The target was a carrier domain-containing protein from Streptomycetaceae.

Target sequence: MDVADRVTAVLVRMYRLAPESVLPDVPLYRLHIDSLALEELRLVLEDELRIDLEDVRLTSRSTVRELMDAVCAKTATV

Starting antibody Fv, numbered sequentially along each chain: VH: QVQLVQSGAEVKKPGASVKVSCKASGYTFIGLVLHWVRQAPGQGLEWMGYILLGSTAAKYNEKFKGKATMTSDTSASTAYMELSSLRSDDTAVYYCARLAIRESSFAYWGQGTTVTVSS VL: DIVMTQSPSTLSASVGDRVTITCKASQSVDDALAWYQQKPGKAPKLLISDATTLQSGVPSRFSGSGSGTEFTLTISSLQPDDFATYFCQQWKSLPITFGQGTKLEIK

Structure prediction before any mutation:
Amino acid sequence: MDVADRVTAVLVRMYRLAPESVLPDVPLYRLHIDSLALEELRLVLEDELRIDLEDVRLTSRSTVRELMDAVCAKTATV
Amino acid sequence: QVQLVQSGAEVKKPGASVKVSCKASGYTFIGLVLHWVRQAPGQGLEWMGYILLGSTAAKYNEKFKGKATMTSDTSASTAYMELSSLRSDDTAVYYCARLAIRESSFAYWGQGTTVTVSS
Amino acid sequence: DIVMTQSPSTLSASVGDRVTITCKASQSVDDALAWYQQKPGKAPKLLISDATTLQSGVPSRFSGSGSGTEFTLTISSLQPDDFATYFCQQWKSLPITFGQGTKLEIK
């Protein structure tokens, strides 16, 4: 399962999202993932994927694509 | 729906430690992020940090690093917060709290655990 | 840290009054603000999320407004059950911080 599929699975599970709603250009706040929810999401992704996202600049205005790209960059260095 | 039930009140002397528990019940324990918040008498609320239940992954408010240690026990569906080297100004009600799904505000709170530190 | 400052600290009012509580942030928190009600000996109860979103089961006499650095909680017609302490909370950035509270008392 590639990184994008794994990130989508986390989003669907954590936030009870329809998989079809997790589209690349959608900003996270449109999925009701605000700043605090995003901090929780960082923690979950770091634990499940064994990566470090502390220096990644993500906000609730970041898109799903930007999230996936950031996670992918961190998993590629592992 | 998540329910959060905390351990009972504690009275401690300065220098002691205390371990507060928060039992999460509901449909899912794994992947649940649990926050800790305290409220000193006559004062506002202070966020202490959060932990991913079933993991050691956590973030602490810098104010409480070295004071608070958060852990969890998946088999008991319980989160713990240990406070060390207690002082009288650690006297407070300690709450565990969780977000509602898709919301960043704390919709679910434990009933609170009163910790009293007196000489 | 983002400092949240509420005013007034104490508010005396009568049943039927319209009351307003304000919360100011030391820097912009966009709409990342919540309001809570707390009665003595009880945990806080979430009233409003995202500055303006009324939570399920909260009476419609409660409303929130504002964005950025200034926010207002309004109770349009005060009821006996509304006498409590109210506080705001920002979640724009860690650490999460709360206002110091506003005690709403019977006049």
């Amino acid at each position: 399962m590639d990184v994008a599929d794994r990130v989508t699975a986390v989003l669907v599970r954590m936030y009870r999202l329809a998989p079809e709603s997790v589209l690349p250009d959608v900003p996270l706040y449109r999925l009701h993932i605000d700043s605090l929810a995003l901090e929780e999401l960082r923690l979950v992704l770091e634990d499940e994927l064994r990566i470090d996202l502390e220096d990644v600049r993500l906000t609730s205005r970041s898109t799903v694509r930007e999230l996936m790209d950031a996670v992918c960059a961190k998993t590629a260095t592992v | 729906q998540v329910q959060l039930v905390q351990s009972g009140a504690e009275v401690k002397k300065p220098g002691a430690s205390v371990k507060v528990s928060c039992k999460a019940s509901g449909y899912t324990f794994i992947g649940l992020v649990l926050h800790w918040v305290r409220q000193a008498p006559g004062q506002g609320l202070e966020w202490m940090g959060y932990i991913l239940l079933g993991s050691t992954a956590a973030k602490y408010n810098e104010k409480f690093k070295g004071k608070a240690t958060m852990t969890s026990d998946t088999s008991a569906s319980t989160a713990y917060m240990e406070l060390s080297s207690l002082r009288s100004d650690d006297t407070a009600v300690y709450y565990c709290a969780r977000l509602a799904i898709r919301e960043s505000s704390f919709a679910y709170w434990g009933q609170g655990t009163t910790v009293t530190v007196s000489s | 840290d983002i400092v949240m400052t509420q005013s007034p600290s104490t508010l005396s009012a009568s049943v039927g009054d319209r009351v307003t509580i304000t919360c100011k942030a030391s820097q912009s928190v966009d709409d990342a603000l919540a309001w809570y009600q707390q009665k003595p000996g009880k945990a806080p109860k979430l009233l409003i999320s995202d500055a303006t979103t009324l939570q399920s089961g909260v009476p419609s006499r409660f409303s929130g407004s504002g964005s950025g650095t200034e926010f207002t909680l309004t109770i349009s017609s005060l009821q006996p059950d509304d006498f409590a302490t109210y506080f705001c909370q920002q979640w724009k950035s860690l650490p999460i911080t709360f206002g110091q509270g506003t005690k709403l008392e019977i006049k």

All structures and changes in binding described here came from computation, not from experiment.

The first design made the edit light-chain A32→E. The starting antibody could not be placed on the target with any confidence, so the alanine had no reliable contacts. The thing to know about this edit is that it greatly strengthened the predicted interaction. The glutamate rested against target D34 and S35 and hydrogen-bonded to both the side chain and backbone of that serine. Those bonds probably anchored the loop well enough to outweigh the nearby negative charge of target D34. This design became the parent sequence.

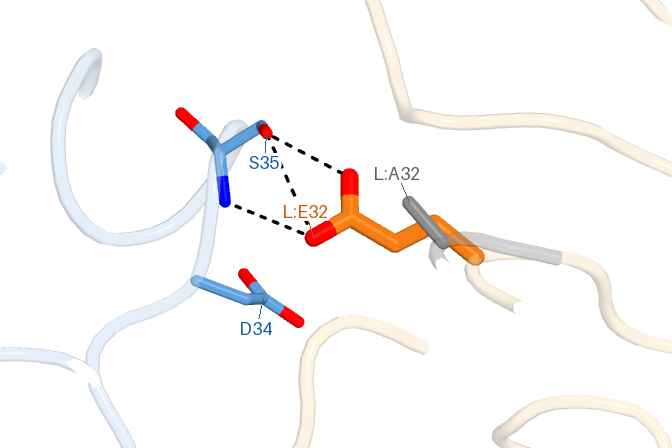
Light-chain A32→E beside target D34 and S35, with the old side chain in gray, the new one in orange and target residues in blue. Throughout, dashed lines are the polar contacts of just the one model drawn; the text goes by what most predictions agree on, which may be fewer bonds.

Next came heavy-chain R102→Q, in CDR-H3. The arginine had hydrogen-bonded to the backbone of target Y15 and R16 and leaned on target H32. When this variant was assessed, its predicted binding was on par with that of the parent sequence. Glutamine kept the target Y15 bond and H32 contact but lost the R16 bond, while heavy-chain I30 stopped touching target R13. The positive charge apparently mattered little, and the edit was not kept.

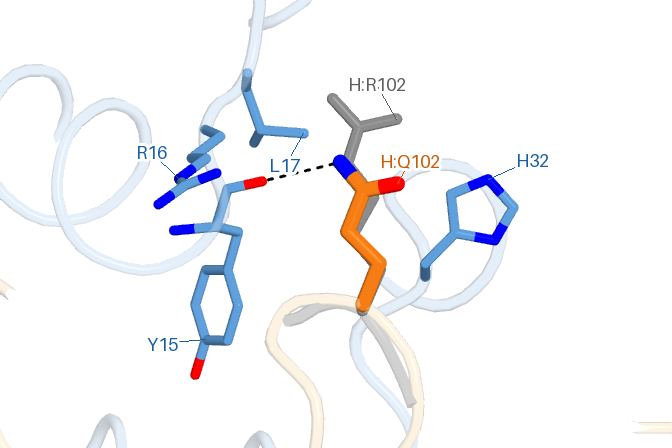
Heavy-chain R102→Q with target Y15, R16, L17 and H32.

Light-chain W91→S replaced a CDR-L3 tryptophan that had hydrogen-bonded to target D34 and lain against both D34 and L36. The short version for this edit: better predicted binding. Serine retained only the contact with target L36. Heavy-chain I30 and A57 also lost touch with target R13 and D47, respectively. The contacts alone did not explain the gain, though removing a bulky ring may have eased crowding. The edit joined the parent sequence.

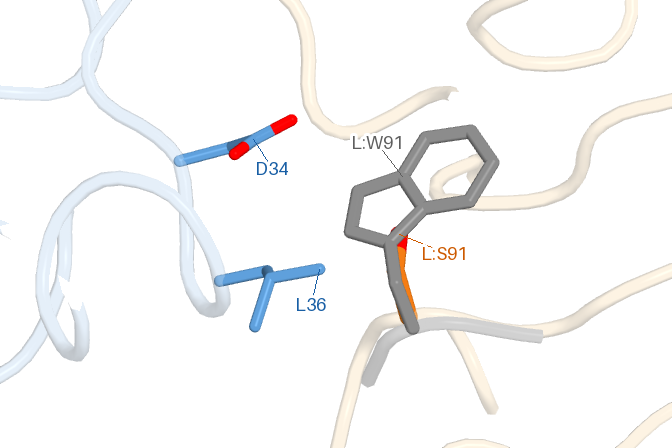
Light-chain W91→S with target D34 and L36.

Heavy-chain R102→H returned to the arginine that bonded to the backbone of target Y15 and R16 and touched H32. With this edit in place, the parent sequence was predicted to be matched as a binder. Histidine only grazed target Y15 and H32, and heavy-chain A57 regained contact with target D47. The arginine's hydrogen bonds therefore seemed dispensable, perhaps because water could replace them. The parent sequence stayed unchanged.

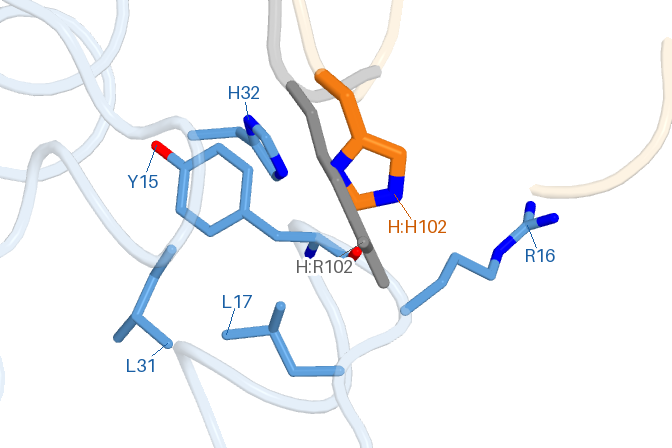
Heavy-chain R102→H with target Y15, R16, L17, L31 and H32.

Heavy-chain A57→W and S104→H were made together. The alanine, in CDR-H2, had touched target L43. The serine, in CDR-H3, had hydrogen-bonded to target D34 and the backbone of L36 and A37, while resting against L36. After these edits, the modelled binder held on far more loosely than the parent sequence did. Tryptophan still met target L43, but histidine gave up the serine's bonds, instead bonding to the backbone of target H32 and touching H32 and D34. Heavy-chain H35 also lost target L36. A ring may have fitted poorly where serine had tucked against the start of a target helix, although the bulky tryptophan could have contributed. Both edits were dropped.

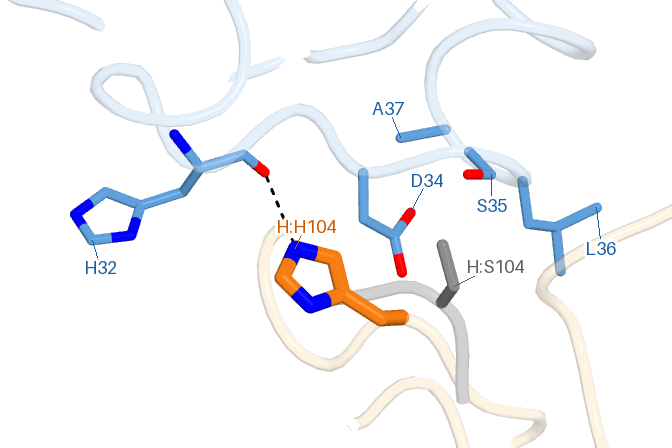
Heavy-chain S104→H with target H32, D34, S35, L36 and A37.

Another design combined heavy-chain I30→T and V33→I in CDR-H1. The original isoleucine had no consistent target contact, and the valine sat against target E40. What mattered about this pair was that it left the predicted interaction essentially alone. Threonine found no steady partner, the new isoleucine kept the target E40 contact, and heavy-chain L52 slipped away from target L43. There seemed to be room for a slightly larger branched side chain, with no evident benefit. Neither edit was retained.

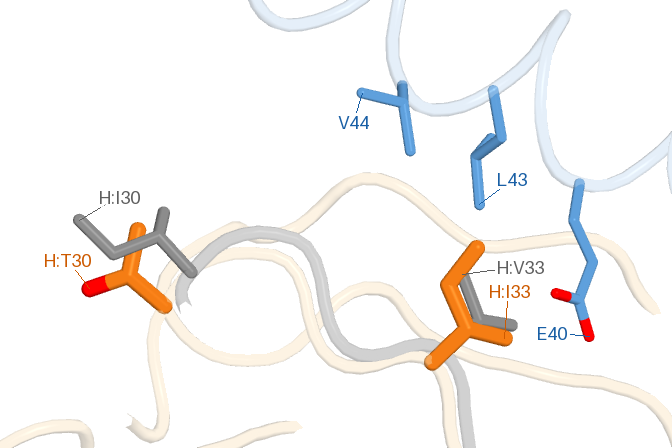
Heavy-chain V33→I and I30→T with target E40, L43 and V44.

Heavy-chain L99→I was paired with light-chain E32→R. The CDR-H3 leucine had contacted target L36 and E40, while the CDR-L1 glutamate had touched target D34 and hydrogen-bonded to S35. For this variant, computed binding was far weaker than that of the parent sequence. Isoleucine kept the leucine's contacts and added target A37. Arginine still touched target S35 but hydrogen-bonded to S60 instead. Heavy-chain S104 lost its bond to target A37, and heavy-chain A57 picked up target D47. Losing the bonds to target S35 was a plausible cause, even with a positive charge now near an acidic residue, but the two edits were not separated. Both were discarded.

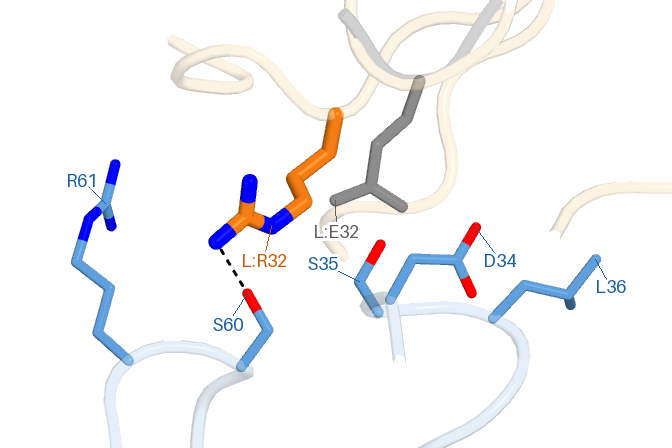
Light-chain E32→R with target D34, S35, L36, S60 and R61.

Heavy-chain L52→E changed a CDR-H2 leucine that had lain across target L43, V44 and D47. In short, the prediction was worse binding. Glutamate still reached target V44 and D47 but lost L43, and its negative charge sat close to that of D47. Trading a hydrophobic contact for charge repulsion probably accounted for the decline. New contacts from heavy-chain I30 to target R13 and heavy-chain A57 to target D47 did not compensate, and leucine stayed.

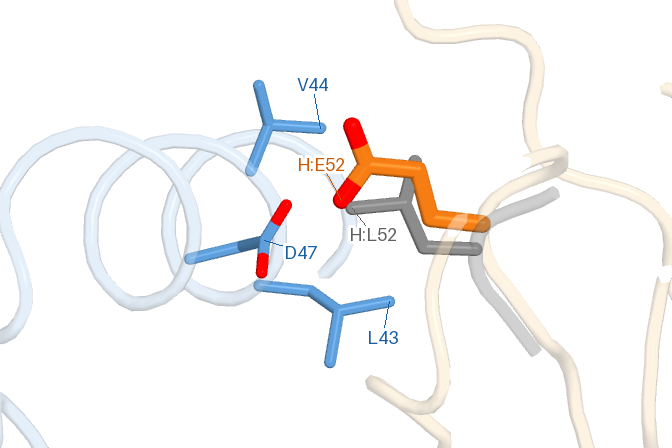
Heavy-chain L52→E with target L43, V44 and D47.

Heavy-chain R102→N and S104→N came as a pair. The arginine had engaged target Y15, R16 and H32, and the serine had bonded to target D34, L36 and A37. Had these edits been adopted, the result was expected to match the parent sequence as a binder. Heavy-chain N102 kept only the target H32 contact. Heavy-chain N104 touched target D34 and L36 and preserved the bonds to the L36 and A37 backbone, while light-chain S91 gained a backbone bond with target L36. A compact polar side chain could apparently stand in for the serine. The parent sequence remained as it was.

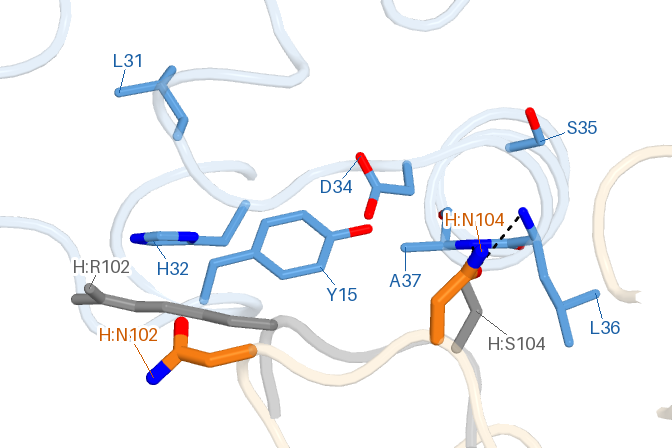
Heavy-chain S104→N and R102→N with target Y15, H32, D34, L36 and A37.

Light-chain D31→Y altered a CDR-L1 aspartate with no stable target contact. After this edit, the binder was predicted to hold on about as tightly as the parent sequence. Tyrosine made no lasting contact either. Heavy-chain A57 gained target D47, and heavy-chain L52 lost target L43. The position probably lay too far outside the interface for an aromatic ring to help, and the edit was left behind.

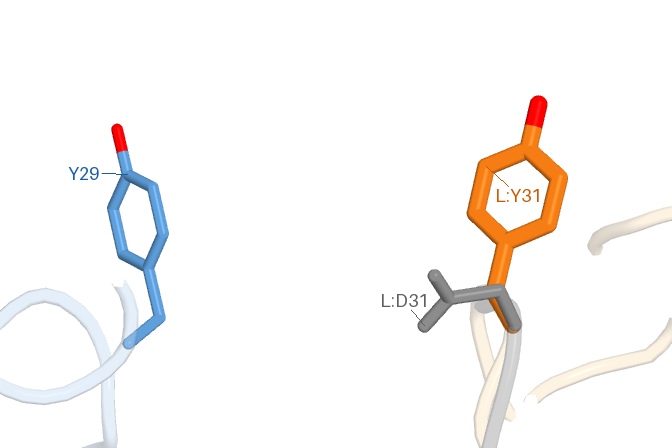
Light-chain D31→Y with target Y29.

Heavy-chain E103→G was combined with light-chain I96→V. The CDR-H3 glutamate had only brushed target H32 and D34, and the CDR-L3 isoleucine had rested on target L36. The point about this pair was that it strengthened the modelled interaction. Glycine formed a backbone-to-backbone hydrogen bond with target H32, and valine kept the L36 contact. The backbones of light-chain S91 and K92 also gained bonds to target L36 and S35, respectively. Removing a charge near target D34, adding flexibility and trimming bulk may have let both loops settle closer, though neither edit could be credited alone. Both entered the parent sequence.

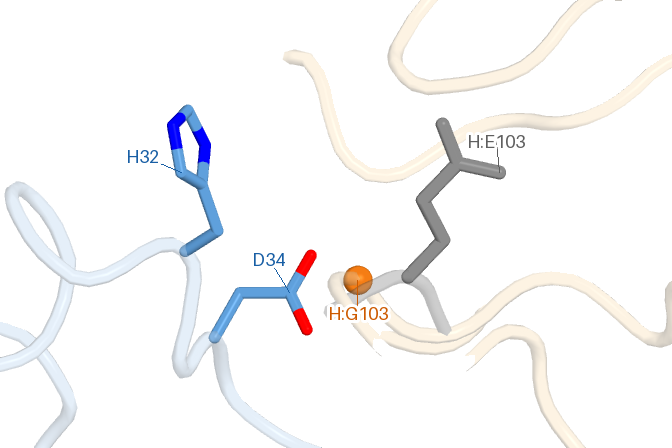
Heavy-chain E103→G with target H32 and D34.

Light-chain K92→T replaced a CDR-L3 lysine whose backbone had hydrogen-bonded to target S35. On assessment, this variant's computed binding was level with that of the parent sequence. Threonine made only a glancing contact with target S35, suggesting that neither the bond nor the lysine's charge was essential. The edit was not carried forward.

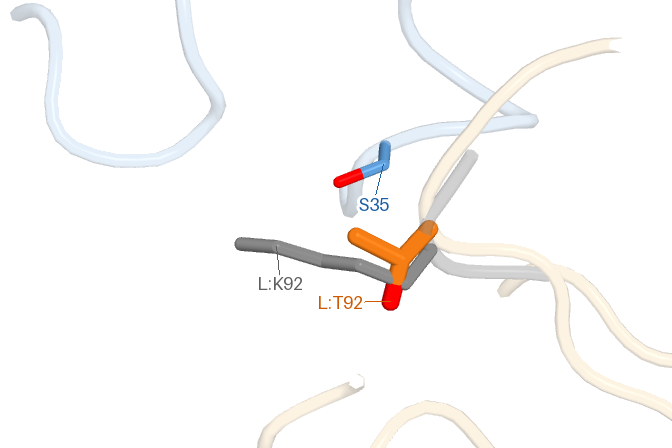
Light-chain K92→T with target S35.

Heavy-chain S104→D revisited the serine bonded to target D34 and the backbone of L36 and A37. The short version here: no predicted change. Aspartate touched target D34 and L36 and bonded to the backbone of S35, L36 and A37. Light-chain E32 lost its contact with target D34, and light-chain S91 lost its bond to target L36. Aspartate generally suits the exposed backbone NH groups at the start of a helix, but repulsion from target D34 may have cancelled that advantage. Serine was retained.

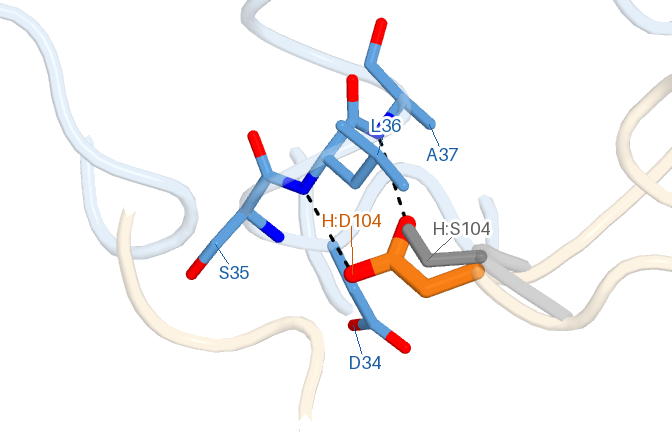
Heavy-chain S104→D with target D34, S35, L36 and A37.

Heavy-chain R102→G was tried with light-chain L94→R. The original arginine had contacted target Y15, R16 and H32, and the CDR-L3 leucine had lain against target E39. With both edits made, the design was expected to equal the parent sequence. Glycine merely skimmed target Y15 and H32, while the new arginine formed salt bridges with target E39 and E54. Heavy-chain K59 reached target L43, but heavy-chain G103 and light-chain S91 lost their backbone bonds to the target. Gains and losses may have balanced, or both may have been small. Neither edit was kept.

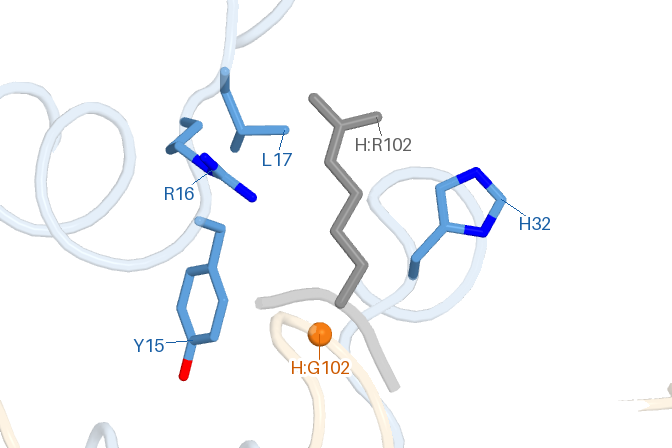
Heavy-chain R102→G with target Y15, R16, L17 and H32.

Light-chain E32→L replaced the glutamate that sat against target D34 and bonded to the side chain and backbone of S35. After this edit, the modelled binder gripped the target more loosely than the parent sequence did. Leucine touched only target D34. It removed the charge repulsion, but its side chain could not hydrogen-bond, which suggested that the bonds to target S35 were worth more than the repulsion cost. Glutamate stayed.

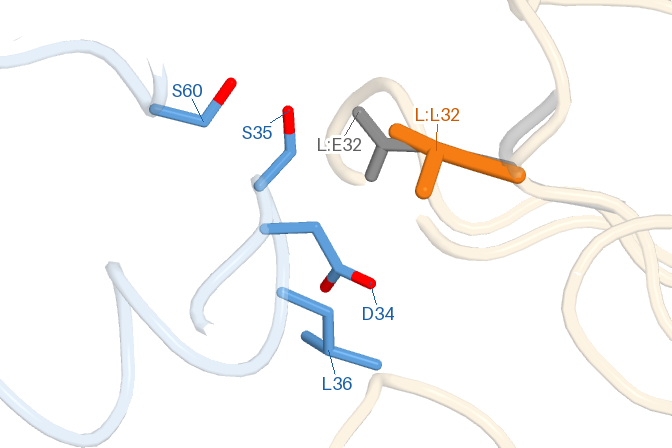
Light-chain E32→L with target D34, S35, L36 and S60.

The best design overall carried light-chain A32→E, W91→S and I96→V, together with heavy-chain E103→G. It had a confidently modelled interface and was predicted to bind far better than the starting antibody.

Its sequence: VH: QVQLVQSGAEVKKPGASVKVSCKASGYTFIGLVLHWVRQAPGQGLEWMGYILLGSTAAKYNEKFKGKATMTSDTSASTAYMELSSLRSDDTAVYYCARLAIRGSSFAYWGQGTTVTVSS VL: DIVMTQSPSTLSASVGDRVTITCKASQSVDDELAWYQQKPGKAPKLLISDATTLQSGVPSRFSGSGSGTEFTLTISSLQPDDFATYFCQQSKSLPVTFGQGTKLEIK

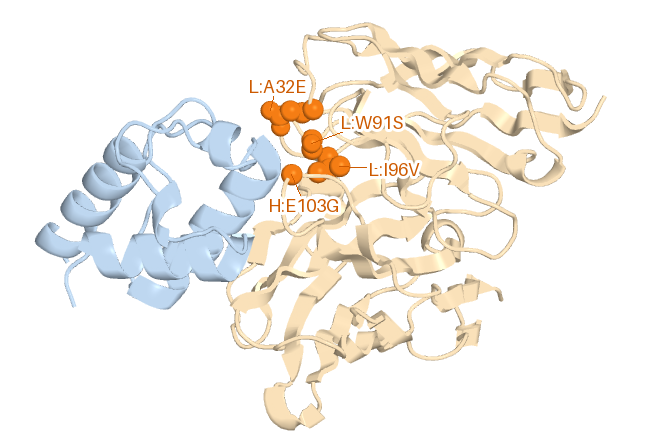
The final complex, with the target in pale blue, the binder in pale orange and side chains that differ from the start as orange spheres.

Taken together, the predictions favored a binder that fitted closely around target D34 through A37, where a loop led into a helix. Glutamate was the best residue tried at light-chain 32, probably because it hydrogen-bonded to target S35. Heavy-chain 104 appeared to need a compact polar side chain able to bond to the backbone of target L36 and A37, with serine, asparagine and aspartate all serving. Less bulk was favored nearby: serine at light-chain 91, and glycine at heavy-chain 103 combined with valine at light-chain 96.

Farther along the helix, the predictions favored hydrophobic leucine at heavy-chain 52 against target L43 and V44. Heavy-chain H35 and S55 hydrogen-bonded to target E40 and D47, and heavy-chain Y50 covered target E39 and L43, although these binder positions were never varied. Heavy-chain 102 and light-chain 31 and 92 tolerated change. The choices to avoid, by these predictions, were an acid at heavy-chain 52, a light-chain 32 residue that gave up the bonds to target S35, and bulky rings at light-chain 91 or at heavy-chain 57 and 104 together.